# Reading side chains in a minibinder interface

The target, a PF09969 family protein from Leptospiraceae: MERKLWTYQEARKILPIVKEITEKYYSYVSELAVQLRDKILPENEMENKEEEIRKLILEWSSKIQEFGIEVKGLWLIDFDNGNGYYCWHLGEEDLLYEHGYEEGFAGRKQIDKDQKDGEHQ

The starting binder, 68 residues long: SDEENATFLSLYEGFLEMVTSIPAAFAAGATPKEFGVTLEELERLKLIFHIFGRIVRRQMRKAAARRQ

Here is the predicted structure of the unmutated complex.
Amino acid sequence: MERKLWTYQEARKILPIVKEITEKYYSYVSELAVQLRDKILPENEMENKEEEIRKLILEWSSKIQEFGIEVKGLWLIDFDNGNGYYCWHLGEEDLLYEHGYEEGFAGRKQIDKDQKDGEHQ
Amino acid sequence: SDEENATFLSLYEGFLEMVTSIPAAFAAGATPKEFGVTLEELERLKLIFHIFGRIVRRQMRKAAARRQ
């Protein structure tokens, strides 16, 4: 199958599910991270918790990619739209940003609402 | 596995770019709402980033040891 290309409205429609998955994994990882910060642990216990975090991060990445979405960093996802990416990071309320294929998170800009309204009209 | 290690490193590198961008935006006057990240969320992301780095460095040390 060819790679999945997303329209803006398709990406926005799936975003709530992606947010729920991402928030769940963020909660799991955050809890373990706080334990590592707040407790003095034997080396083997510290390493076990860190390995658990590693597994959770990889699992999150895998689950997001099952939707045909690209994962560009922890909690950072990109929807390939044929010209670049619609970009979402954990904490953002909506799909607000886009960037070109050769640009990263730092180069993203706000999506032009007039353009996206025209896409579906 | 080597594939998992490569994936994990790629996620770290993308996370690094994102995490280092947030403080500069705040210094330039962006609000948490405009950037989509609260200050509490930023502190938690920094904690996770620090731990992520430790895991990556351990992974790299183990890989180097296997090549010796």

The site includes a helical face of the target, with Tyr26, Ala33, Glu50 and Leu58, and nearby strands and loops bearing Leu74, His89 and Phe105. The binder meets it with two helices and their connecting loop. All structures and binding changes here are computed, not measured.

## 1. Binder Met18

Problem: Identify the impact of methionine 18 to aspartate on predicted binding strength.

Solution: It decreases. Met18, in the first helix, rests against target His89 and Phe105, which aspartate only grazes. A short, charged side chain probably suits this largely nonpolar patch poorly. The starting design remains the current lead.

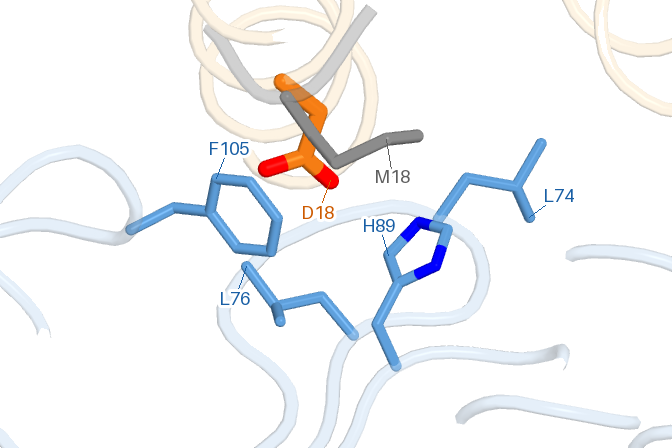
Methionine 18 (gray) to aspartate (orange), with target Leu74, Leu76, His89 and Phe105 (blue). In every panel, a dashed line is a polar contact in that particular model; the text goes by what most predictions agree on, which may be fewer bonds.

## 2. Binder Glu17

Problem: Would glutamate 17 to phenylalanine help or hurt the modelled interaction?

Solution: Neither, really. Glu17, in the first helix, skims the target loop from Gly104 to Ala106. The ring settles against Ala106, but the added contact brings no clear benefit, and the substitution is dropped.

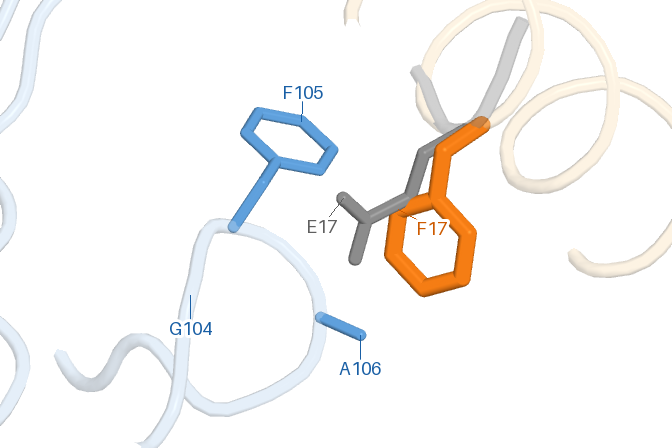
Glutamate 17 to phenylalanine, with target Gly104, Phe105 and Ala106.

## 3. Binder Leu47

Problem: True or false: leucine 47 to isoleucine would cost the binder some predicted binding.

Solution: False; it is retained. Both isomers reach from the second helix to target Ala33, Val34 and Arg37, so the branching seems to matter little. Leucine stays.

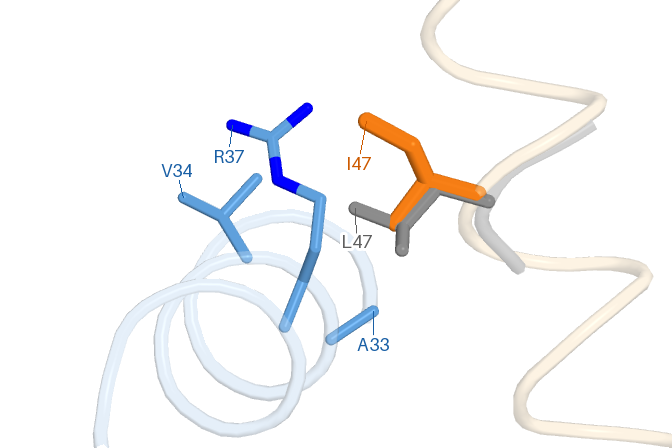
Leucine 47 to isoleucine, with target Ala33, Val34 and Arg37.

## 4. Binder Ile48

Problem: Following isoleucine 48 to tyrosine, how does the variant compare with the current lead?

Solution: It is predicted to bind worse. Ile48, in the second helix, meets target Tyr26 and Val29. Tyrosine also reaches target Ala33 and Leu74 and hydrogen-bonds to Ser30, but binder Leu11 loses its backbone hydrogen bond with target Leu74. The bulky ring may shift how the binder sits. Isoleucine stays.

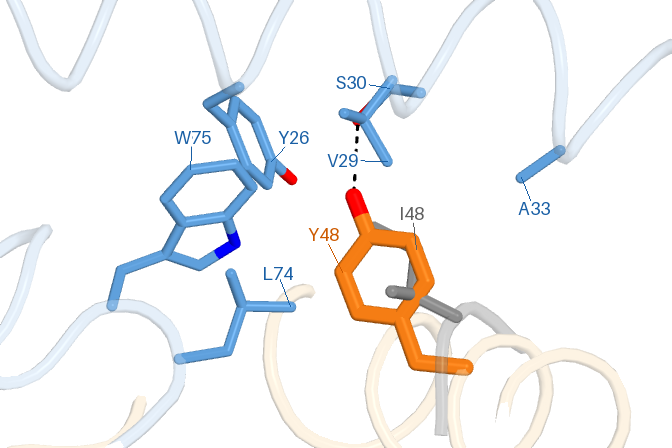
Isoleucine 48 to tyrosine, with target Tyr26, Val29, Ser30, Ala33 and Leu74.

## 5. Binder Arg58

Problem: In what direction, if any, would arginine 58 to asparagine move computed binding?

Solution: It stays put. Asparagine gives up this second-helix position's salt bridge to target Glu50 and its contact with Glu47. Binder Arg54 also pairs with Glu50, perhaps cushioning the loss. The current lead stands.

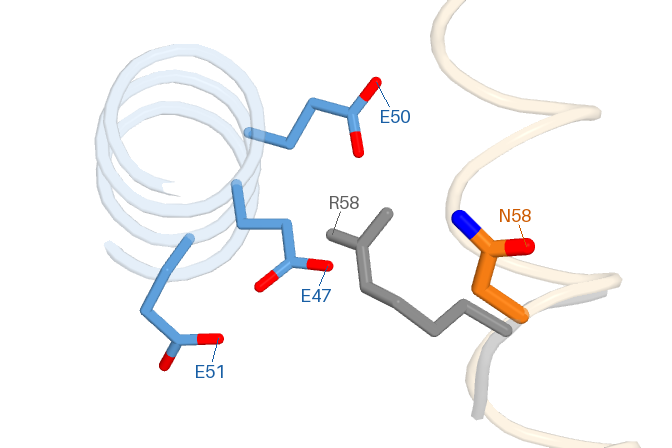
Arginine 58 to asparagine, with target Glu47, Glu50 and Glu51.

## 6. Binder Ile51

Problem: Identify the impact of isoleucine 51 to lysine on predicted binding strength.

Solution: It falls sharply. Both side chains lie against target Ala33 and Leu36, but lysine brings a charge to these nonpolar neighbours, likely at a heavy cost in lost hydration. Along the same helix, binder Arg44 also loses some packing. The variant is rejected.

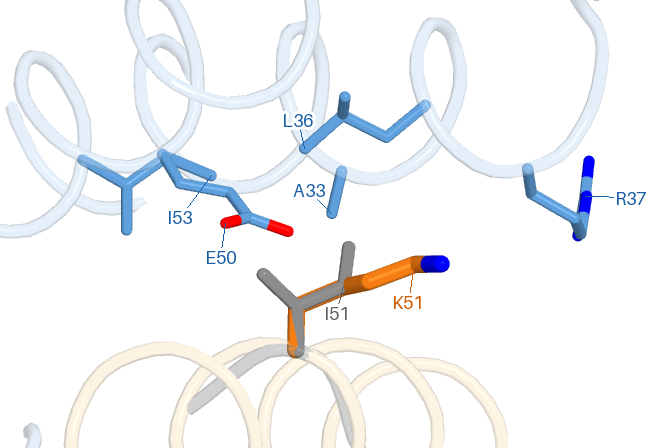
Isoleucine 51 to lysine, with target Ala33, Leu36, Arg37, Glu50 and Ile53.

## 7. Binder Phe8

Problem: Would phenylalanine 8 to leucine help or hurt the modelled interaction?

Solution: Help. Leucine, in the first helix, keeps the ring's contacts with target Arg54 and Leu58 but loses Ile57. Elsewhere, binder Asn5 loses a hydrogen bond, while binder Phe15, Ile48 and Gln59 gain contact with target Trp75, Ser30 and Arg54, respectively. A smaller hydrophobic residue may let both helices settle better. This variant becomes the current lead.

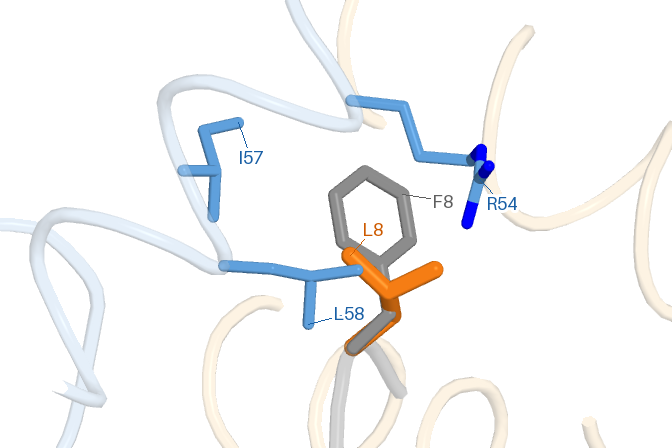
Phenylalanine 8 to leucine, with target Arg54, Ile57 and Leu58.

## 8. Binder Glu4

Problem: True or false: glutamate 4 to glutamine would cost some predicted binding.

Solution: False; it holds. In the current lead, Glu4, early in the first helix, touches target Leu58 and forms a salt bridge with target Arg54. Glutamine keeps only the Leu58 contact, suggesting that the charge pair contributes little. Glutamate remains.

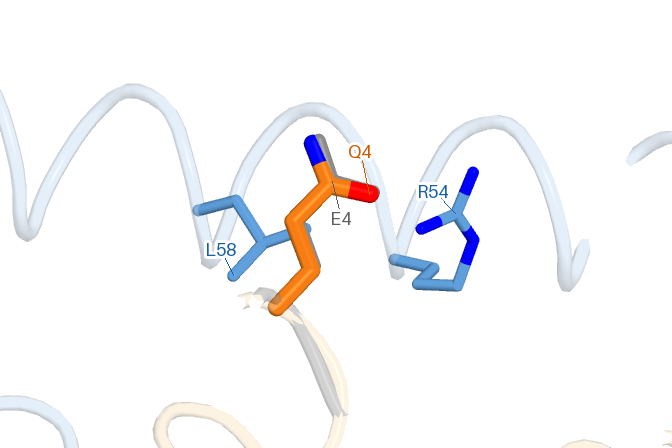
Glutamate 4 to glutamine, with target Arg54 and Leu58.

## 9. Binder Phe52

Problem: Following phenylalanine 52 to leucine, how does the variant compare with the current lead?

Solution: It is expected to bind comparably. Phe52, in the second helix, spans target Ile57 and Leu74. Leucine holds only Leu74, apparently enough hydrophobic contact here. The substitution is not kept.

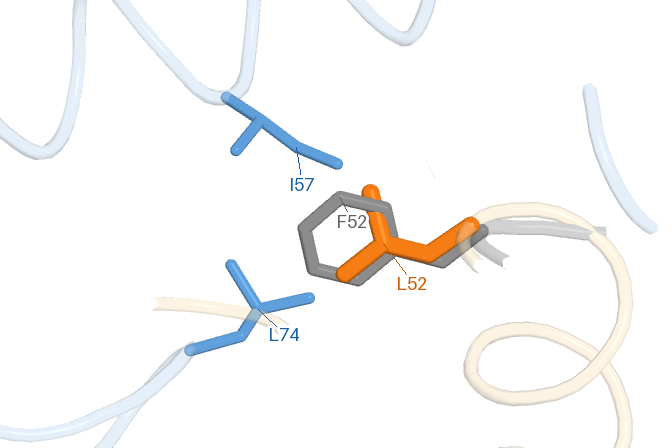
Phenylalanine 52 to leucine, with target Ile57 and Leu74.

## 10. Binder Arg44

Problem: In what direction, if any, would arginine 44 to asparagine move computed binding?

Solution: In neither direction. Arg44, in the second helix, lies along target Tyr26, Ser30 and Val34 and hydrogen-bonds to Ser30, but sits near the positive target Arg37. Asparagine hydrogen-bonds to Tyr26 and Ser30, and relief from repulsion may offset the lost packing. Arginine stays.

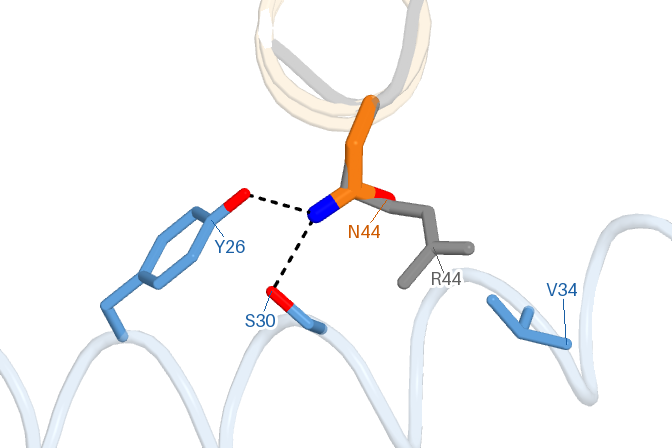
Arginine 44 to asparagine, with target Tyr26, Ser30 and Val34.

## 11. Binder Phe35

Problem: Identify the impact of phenylalanine 35 to threonine on predicted binding strength.

Solution: It increases. This loop residue keeps its backbone hydrogen bond to target His89 and loses its contact with target Phe105. The contacts do not explain the gain, though a small polar residue may suit the loop better. This variant becomes the current lead.

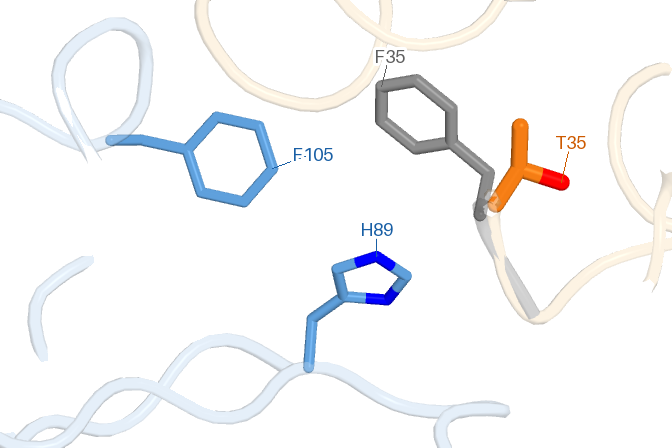
Phenylalanine 35 to threonine, with target His89 and Phe105.

## 12. Binder Arg44

Problem: Would arginine 44 to leucine help or hurt the modelled interaction?

Solution: Neither. Leucine rests on target Ser30 alone, without arginine's hydrogen bond or its charge near target Arg37. Losses and relief may again balance, and the current lead stands.

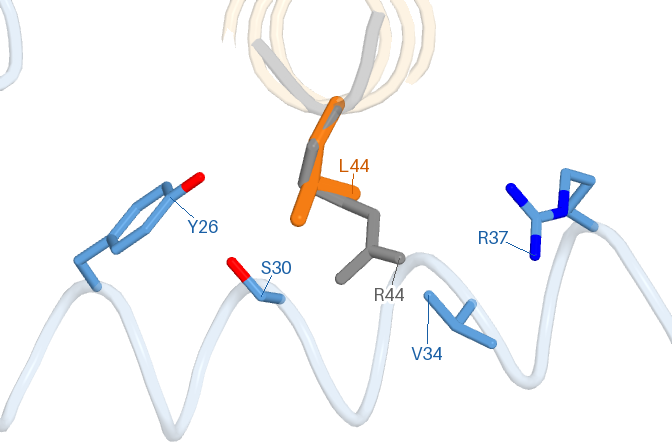
Arginine 44 to leucine, with target Tyr26, Ser30, Val34 and Arg37.

## 13. Binder Leu8

Problem: True or false: leucine 8 to lysine would cost some predicted binding.

Solution: True, and the loss is large. Lysine still touches target Arg54 and Leu58, but places a positive charge beside that arginine. The backbone hydrogen bond from binder Leu11 to target Leu74 disappears, as does the contact between binder Phe15 and target Trp75. Repulsion probably unsettles the first helix. Leucine stays.

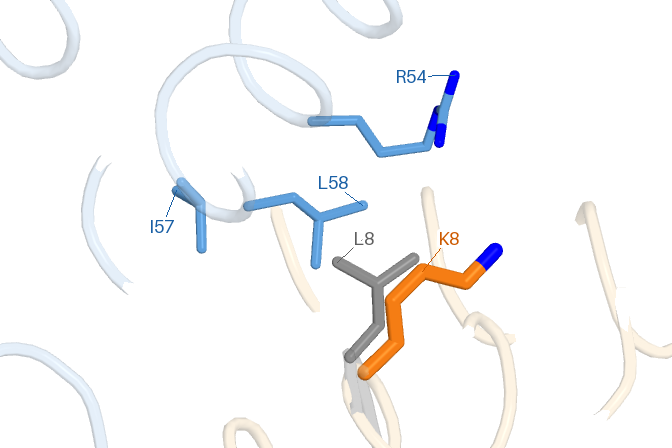
Leucine 8 to lysine, with target Arg54, Ile57 and Leu58.

## 14. Binder Ser21

Problem: Following serine 21 to phenylalanine, how does the variant compare with the current lead?

Solution: Predicted binding is similar. Ser21, in the first helix, already touches target Phe105, and the much larger ring finds no additional partner. Serine remains.

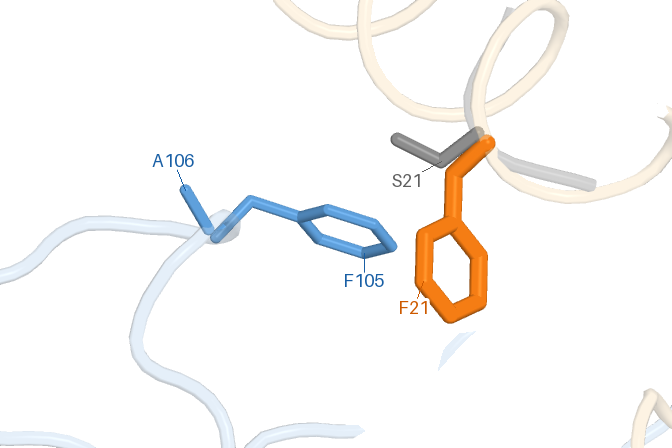
Serine 21 to phenylalanine, with target Phe105 and Ala106.

## 15. Binder Ser10

Problem: In what direction, if any, would serine 10 to tryptophan move computed binding?

Solution: It stays level. Ser10, in the first helix, only brushes target Lys72. Tryptophan lies against that lysine and hydrogen-bonds to the backbone of target Val71. The contacts leave the lack of benefit unexplained, and the substitution is set aside.

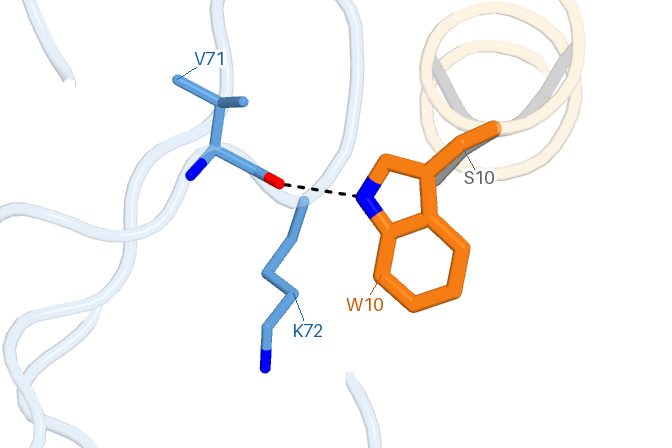
Serine 10 to tryptophan, with target Val71 and Lys72.

## 16. Binder Arg44

Problem: With binder Thr35 now in place, identify the impact of arginine 44 to asparagine on predicted binding.

Solution: It is essentially unaffected. Asparagine again gives up arginine's packing while hydrogen-bonding to target Tyr26 and Ser30, seemingly an even trade. The current lead stands.

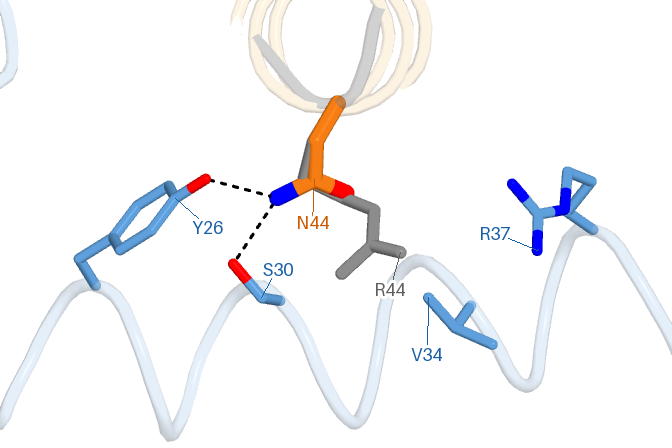
Arginine 44 to asparagine, with target Tyr26, Ser30, Val34 and Arg37.

## 17. Binder Phe52

Problem: Would phenylalanine 52 to leucine help or hurt the modelled interaction now that the binder carries Thr35?

Solution: Neither, really. Leucine now only grazes the ring's partners, target Ile57 and Leu74, and binder Leu11 loses contact with target Val71. Close packing at position 52 appears dispensable, though phenylalanine stays.

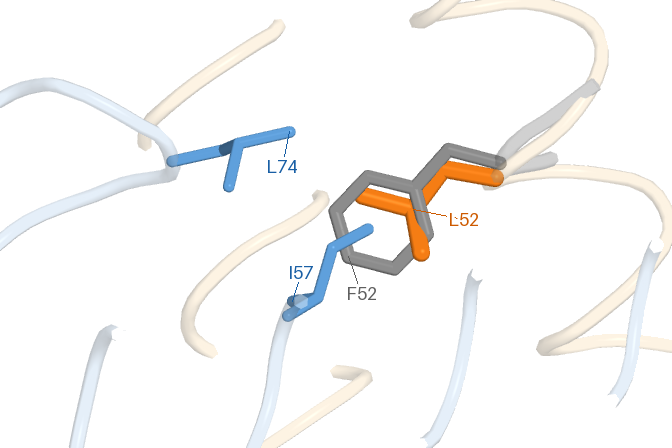
Phenylalanine 52 to leucine, with target Ile57 and Leu74.

## 18. Binder Pro23

Problem: True or false: proline 23 to alanine would cost some predicted binding.

Solution: False; it gains. Neither residue makes lasting contact with the target, but binder Met18 now also reaches target Leu76. Proline lacks the backbone hydrogen that helices use for bonding, so alanine may help indirectly by steadying the first helix. The substitution is kept.

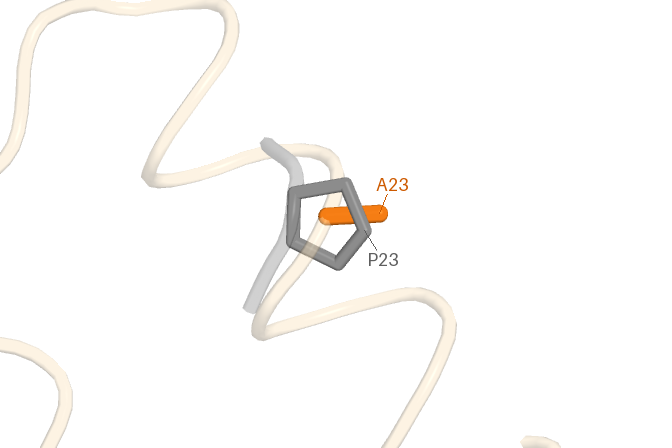
Proline 23 to alanine, with no target residue near enough to draw.

## What this target wants

The best design combines phenylalanine 8 to leucine, phenylalanine 35 to threonine and proline 23 to alanine. It is predicted to bind far better than the start, with a confidently modelled interface.

Its sequence: SDEENATLLSLYEGFLEMVTSIAAAFAAGATPKETGVTLEELERLKLIFHIFGRIVRRQMRKAAARRQ

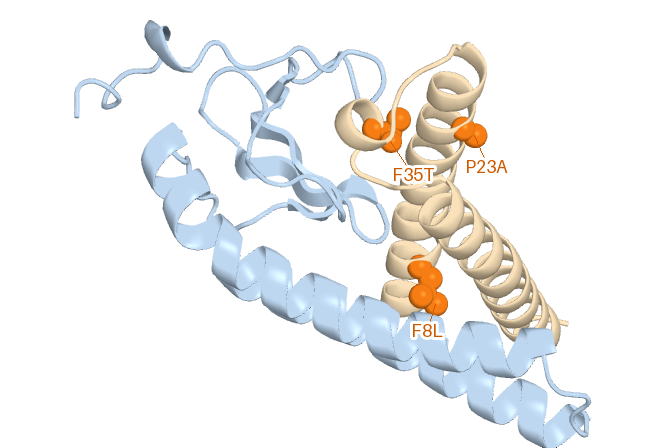
The final complex, with the target pale blue, the binder pale orange and the substituted side chains as orange spheres.

The predictions favor moderately sized hydrophobic residues at the heart of the interface: binder Leu8 against target Arg54 and Leu58, binder Met18 against target Leu76, His89 and Phe105, binder Ile48 against target Tyr26 and Val29, and binder Ile51 against target Ala33 and Leu36. Binder Leu11, Phe15 and Ile55 also line the interface, although no variant tests them. Threonine is preferred to phenylalanine at loop position 35, and alanine to proline at helical position 23.

Binder positions 4, 44, 47, 52 and 58 tolerate the substitutions tried, and aromatic rings at 10, 17 and 21 bring no clear predicted gain. What the predictions advise against is aspartate at 18, tyrosine at 48 and, above all, lysine at 8 or 51.